User: The target is a DUF4258 domain-containing protein from Actinomycetes: MWHHLCYGFEVKIVRTTHFQQEQAADEITESEIALAWMRPELERESQDHPGAVVRTATVPDGSRVTVVGRSSSETLIFITTWRH

The starting binder is a nanobody: QVQLQESGGGLVQAGGSLRLSCAASGSISPNFDAGWYRQAPGKQRELVAAIYPKDEPEYANSVKGRFTISRDNAANTVYLQMNSLKPEDTAVYYCNVSIRPRPRRGIRYWGQGTQVTVSS

Computed backbone of the complex, before any changes:
């Protein structure tokens, strides 16, 4: 499934099954994922997933949402997410 | 009910250090998440550091290498060690603690804030 993010050219977005399960379990909305990924307040390299970054943002209800993703020039893979 | 009290703020010269504390009253689980936010006059509140039960602490780029967040679960206290302070760090600092299992956003507690002023 293809998703265009913000830039108007083809960026393939892959959501792993694990990401989808964690998103559902923590009731994380698409807008919260986008906020954490596009405007992170905290960012670090992932130790568990080489080449991935961990991005965290405070979302409107005051909780924090973390998204772990790996980006290349044409592909963005969302690996996991959780709410704090 | 949980109440949070920040302490340790004050006036300090640039290059100095302060240690902020956030003591929680009431019973909280060792599986709490915590963060320090700051708000300077005329600016939006920003998250500067967060700590979790089992993951590495996380920091805003503006404070990495200078600030260290830590926790003492036996004392129900979260700390922010602030070194090499700059005038840009001047703000009211707020701690925040979250406890609640999923699937909801959890219950979030905020302190009243402690003023940090860094003079040049």

Where does it sit?

Expert: It covers target strands around Leu42, Arg44, Thr56 and Arg64, the C-terminal His84, and a helix carrying Asp26. Numbering is sequential along each chain. All structures and binding outcomes here are computed predictions, not measurements. Each candidate is compared with the reference, the best design so far.

User: What does E58M do? The binder's Glu58, in CDR2, touches target Leu42, salt-bridges to Arg44 and hydrogen-bonds to Thr56.

Expert: This candidate is expected to be a much stronger binder and becomes the reference. Met58 lies across target Leu42, Glu43, Arg44, Val54 and Thr56. Covering that partly greasy patch is probably worth more than the lost polar bonds.

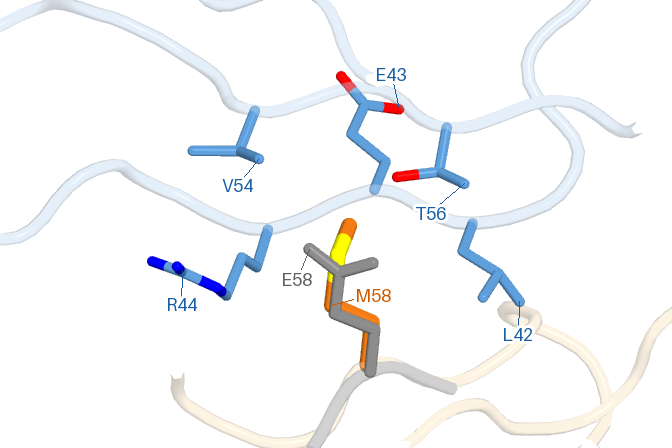
E58M beside target Leu42, Arg44 and Val54, with the old side chain gray, the new one orange and target residues blue. Here and below, any dashes link polar atoms that lie close in one sampled model; a bond that most other predictions lack is treated as absent in the text.

User: And D33N with D55T? Asp33 in CDR1 rests against target His84, and Asp55 in CDR2 pairs with target Arg44.

Expert: The pair is predicted to be harmful. Asn33 still meets His84, but Thr55 only grazes Arg44. Both swaps remove a negative charge near target arginines, and either could be responsible.

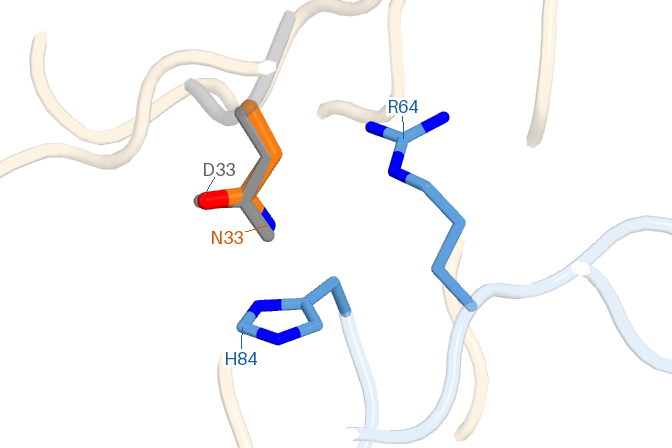
D33N with target Arg64 and His84.

User: What about E56I and I107S? Glu56 in CDR2 leans on target Arg44, while Ile107 in CDR3 has no lasting contact.

Expert: Together they are computed to be favorable, and both enter the reference. Ile56 stays against Arg44, Ser107 makes no stable contact, and binder Tyr52 gains a hydrogen bond to target Thr56. Isoleucine may suit the arginine's hydrocarbon stem, though neither swap is isolated.

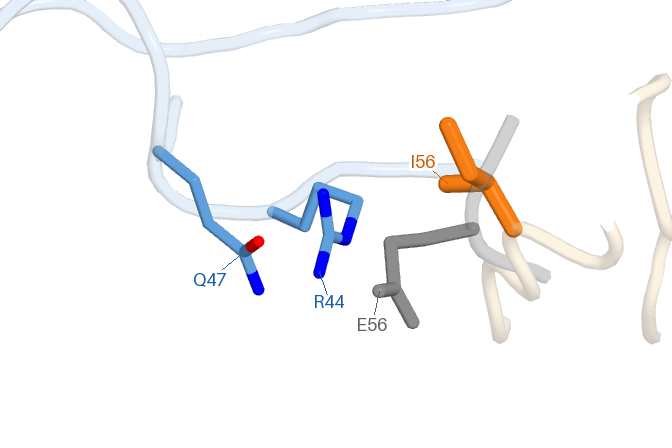
E56I with target Arg44 and Gln47.

User: Arg108 in CDR3 lies against target Ser63. How does R108N fare?

Expert: It is predicted to be harmless, with no gain, so the reference stays. Asn108 only brushes target Gly62 and Ser63, while binder Ser98 gains a hydrogen bond to the backbone of target His84. The long arginine seems dispensable.

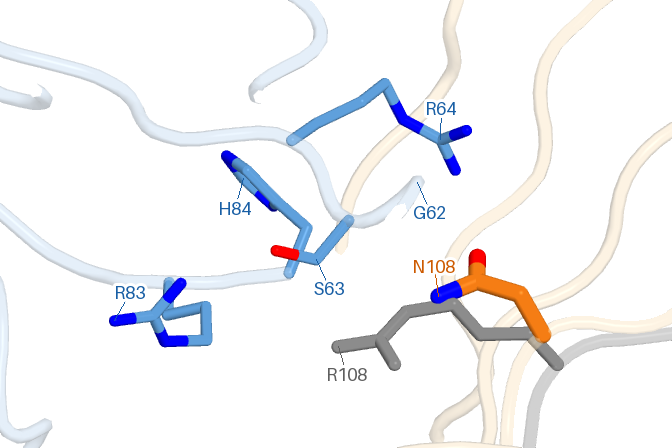
R108N with target Gly62, Ser63 and Arg64.

User: What of R100Y with R102K, both in CDR3? Arg100 hydrogen-bonds to the backbone of target Arg83, and Arg102 salt-bridges to target Glu22 and Asp26.

Expert: The pair is computed to be neutral. Tyr100 finds no steady partner, and Lys102 keeps only the Asp26 bridge. A positive charge facing this acidic helix may be enough.

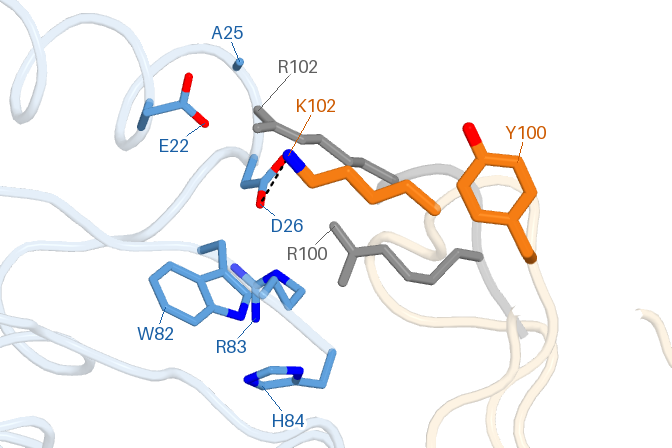
R100Y and R102K with target Glu22, Asp26 and Arg83.

User: And Y52W with N96G? Tyr52 in CDR2 hydrogen-bonds to target Thr56 and touches His84; Asn96 in CDR3 hydrogen-bonds to target Arg64.

Expert: A much weaker binder is expected. Trp52 lies against target Trp82 and His84, Gly96 has no lasting contact, and both hydrogen bonds disappear. The bulkier ring may fit poorly, or glycine may loosen the base of CDR3.

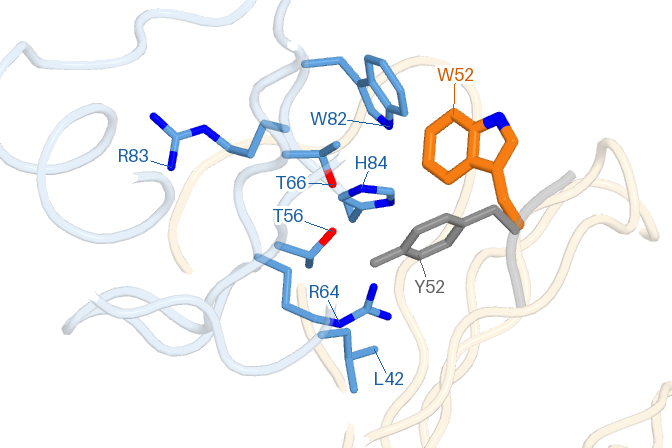
Y52W with target Thr56, Trp82 and His84.

User: Suppose Y52L comes with I56Q, replacing that same tyrosine and the isoleucine against target Arg44?

Expert: Predicted binding is about unchanged. Leu52 meets target Trp82 and His84, and Gln56 skims Arg44, Gln47 and Asp48. Binder Met58 regains contact with target Thr56, which might offset the lost hydrogen bond.

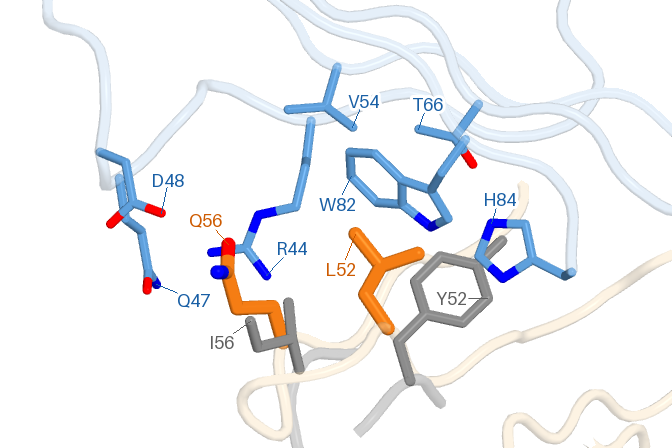
Y52L and I56Q with target Arg44, Gln47, Trp82 and His84.

User: Ser98 in CDR3 just reaches target His84. What does S98E do?

Expert: That swap is computed to be highly unfavorable. Glu98 sits more fully against His84, so the contacts don't explain the loss. Perhaps a larger, charged side chain is hard to accommodate there.

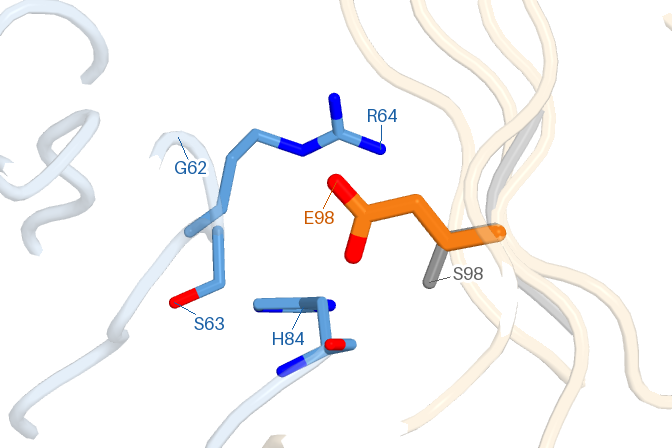
S98E with target Arg64 and His84.

User: How about Y59W? Tyr59 in CDR2 lightly touches target Glu41, Leu42 and Glu43.

Expert: It is predicted to be very harmful. Trp59 still only grazes Leu42 and Glu43. Meanwhile binder Lys64 loses its hydrogen bond to the Glu43 backbone, and Ile56 leaves target Arg44. The tyrosine may help position its neighbors.

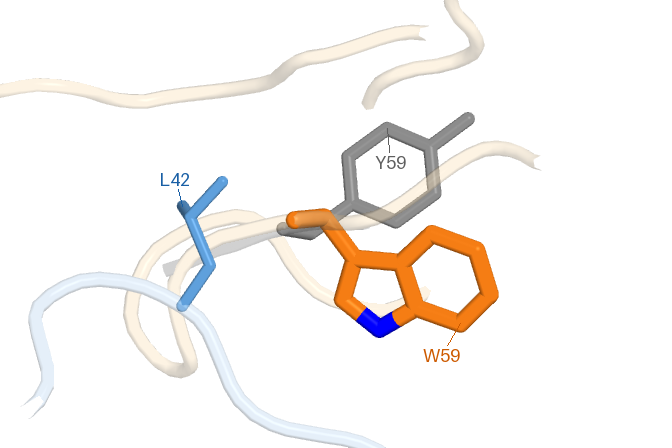
Y59W beside target Leu42.

User: And Y59D with R100Q, changing that tyrosine and the arginine bonded to the backbone of target Arg83?

Expert: This candidate is expected to be a weaker binder. Asp59 hardly reaches target Leu42, and Gln100 has no stable contact. Binder Lys64 again loses its bond, and Met58 leaves target Val54. That fits a supporting role for Tyr59, although R100Q could contribute.

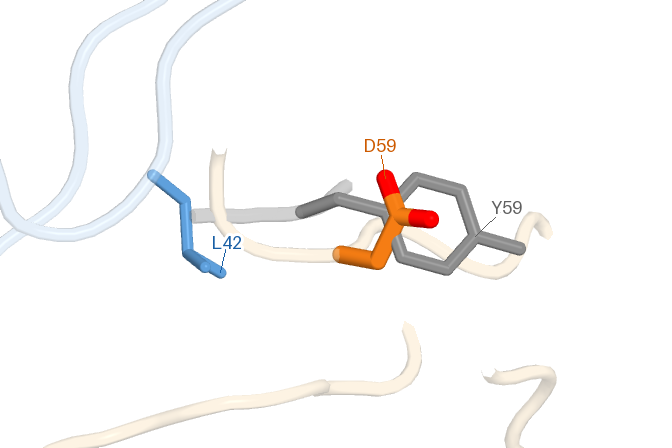
Y59D beside target Leu42.

User: What if R100H alone replaces that backbone-bonded arginine?

Expert: The swap is predicted to be harmless but no improvement. His100 makes glancing contact with target Arg83 and His84, and binder Arg105 gains a salt bridge to target Glu27. The backbone bond appears to be optional.

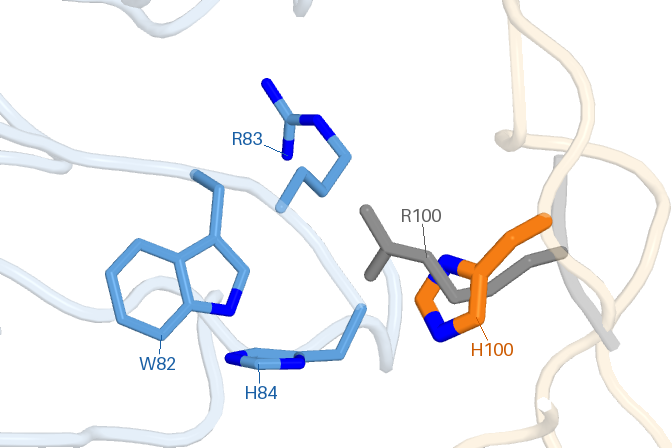
R100H with target Trp82, Arg83 and His84.

User: What does Y52M do by itself, given the tyrosine's contacts with target Thr56 and His84?

Expert: It is computed to be neutral. Met52 keeps the His84 contact without bonding to Thr56, suggesting that neither the ring nor its hydroxyl adds much overall.

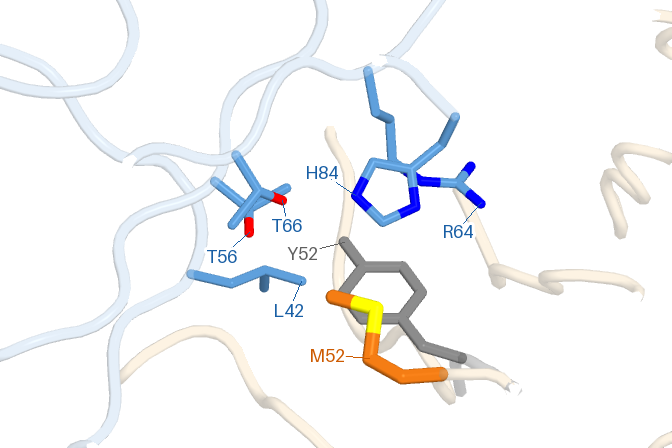
Y52M with target Thr56 and His84.

User: And N96Y, at the asparagine that hydrogen-bonds to target Arg64?

Expert: An equally strong binder is expected. Tyr96 rests against Arg64 instead. Aromatic rings often sit well against arginine, so one interaction may replace the other.

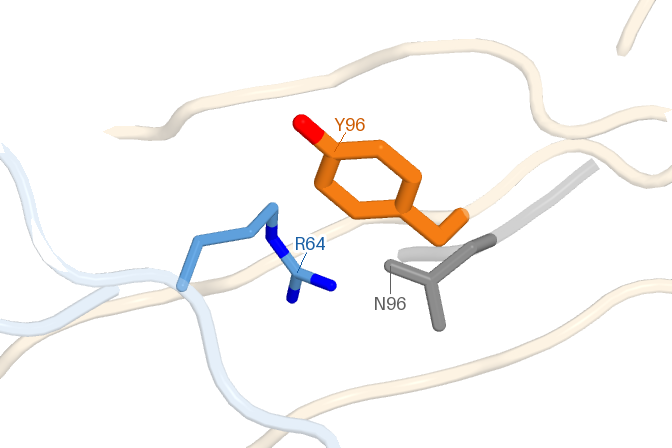
N96Y beside target Arg64.

User: What about I56Y with R108E? Ile56 touches target Arg44, and Arg108 touches target Ser63.

Expert: The combination is computed to be unfavorable. Tyr56 reaches target Arg44, Gln47 and Val54 and bonds to the Gln47 backbone, while Glu108 only skims Gly62. Reversing the charge near target Asp61 might outweigh the added contacts, but the tyrosine could also be the cause.

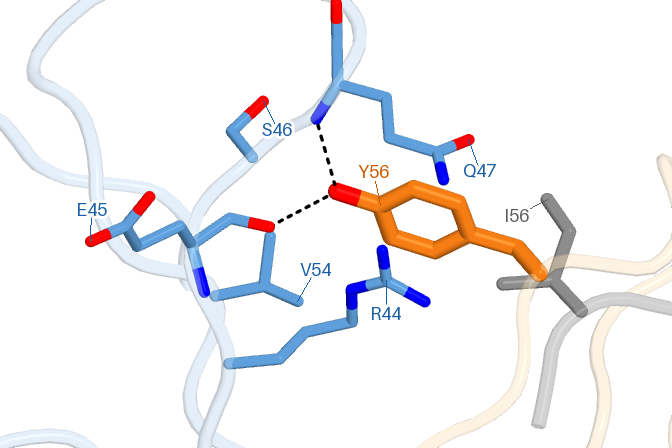
I56Y with target Arg44, Gln47 and Val54.

User: How do D33L and R102L fare? Asp33 hydrogen-bonds to target His84, and Arg102 pairs with target Glu22 and Asp26.

Expert: They are predicted to be severely harmful. The binder cannot be placed reliably, so its new contacts are unknown. Leucine can make neither polar interaction, and losing both together may unseat it.

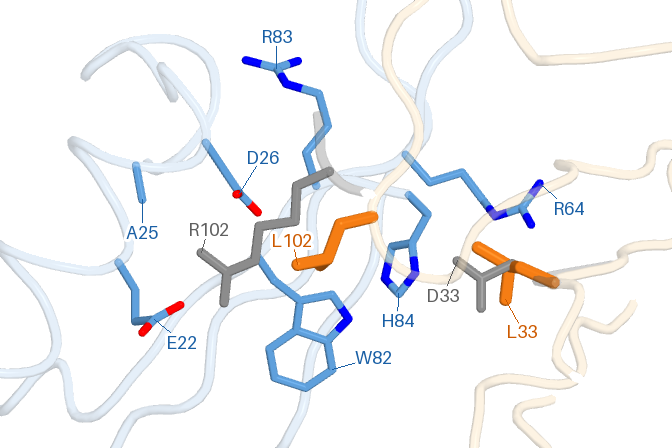
D33L and R102L laid onto the reference's pose, with target Glu22, Asp26 and His84.

User: And D33Y alone, at that aspartate bonded to target His84?

Expert: A weaker binder is expected. Tyr33 lies against target Trp82 and His84 without the hydrogen bond, and binder Ile56 slips off target Arg44. Every candidate lacking Asp33 has fallen behind, suggesting that a small acidic side chain suits this spot.

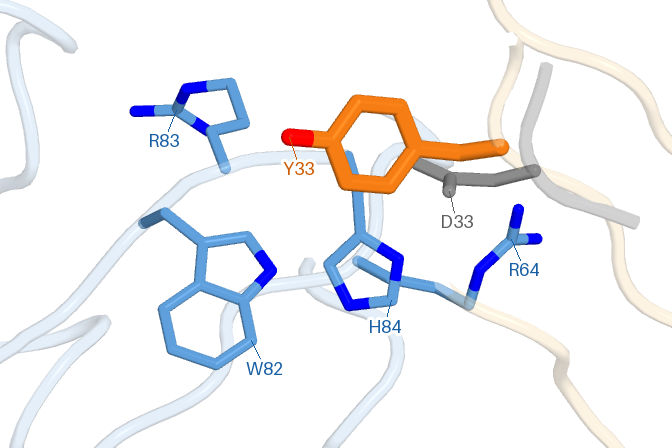
D33Y with target Arg64, Trp82 and His84.

User: What of P57D with N96R? Pro57 in CDR2 hydrogen-bonds through its backbone to target Arg44, and Asn96 bonds to target Arg64.

Expert: This pair is computed to be strongly unfavorable. Asp57 keeps the backbone bond and adds a salt bridge to Arg44. Arg96 bonds to the backbone of target Gly62 but brings positive charge close to Arg64, and binder Leu47 loses its backbone bond to target Glu41. Repulsion is a plausible cause, as is losing proline's rigidity.

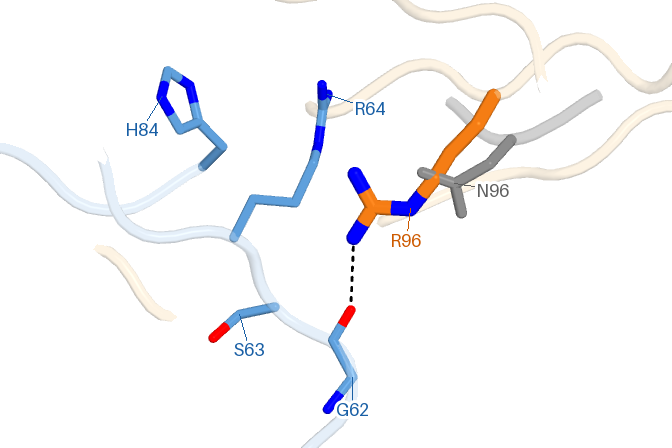
N96R with target Gly62 and Arg64.

User: What does Y52D do to the tyrosine that meets target Thr56 and His84?

Expert: It is predicted to be helpful and joins the reference. Asp52 has no lasting target contact, but binder Met58 regains target Thr56, and Pro101 meets target Arg83. The contacts don't fully explain the gain. Since methionine was neutral here, smaller size or negative charge near target Arg64 may matter.

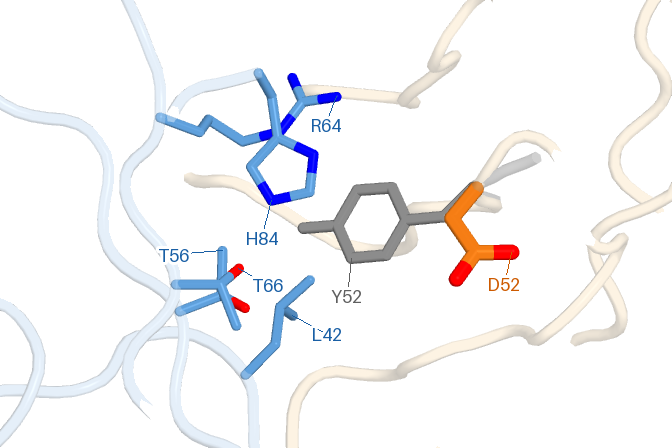
Y52D with target Thr56, Arg64 and His84.

User: Which design is best overall?

Expert: The one carrying Y52D, E56I, E58M and I107S, which is expected to be a much stronger binder than the start and has a confidently predicted interface: QVQLQESGGGLVQAGGSLRLSCAASGSISPNFDAGWYRQAPGKQRELVAAIDPKDIPMYANSVKGRFTISRDNAANTVYLQMNSLKPEDTAVYYCNVSIRPRPRRGSRYWGQGTQVTVSS

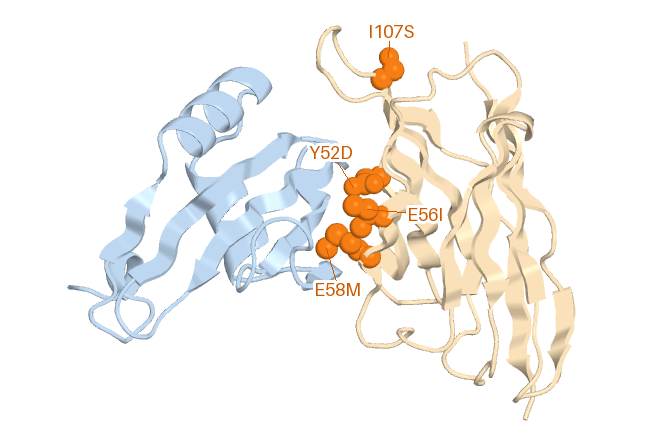
The final complex, with the target pale blue, the binder pale orange and side chains that differ from the start as orange spheres.

User: So what does this target want from a binder?

Expert: The predictions favor a flexible hydrophobic side chain, methionine, at binder position 58, covering the target patch around Leu42, Val54 and Thr56, with Ile56 against target Arg44. Around that, they favor keeping Asp33 for target His84, a positive residue at 102 for the acidic helix, and asparagine or tyrosine at 96 for target Arg64. Aspartate does best among the residues tried at 52.

The binder's framework also carries the interface: Tyr37 bonds to target Thr58 and Arg64, Leu47 rests on target Glu41 and Leu42, and Lys64 bonds to the backbone of target Glu43. Position 100 is tolerant, and 108 accepts asparagine.

The predictions argue against replacing Tyr59, putting glutamate at 98 or putting tyrosine at 33. On less certain evidence from paired swaps, they also discourage tryptophan at 52, glycine or arginine at 96, and leucines at 33 and 102.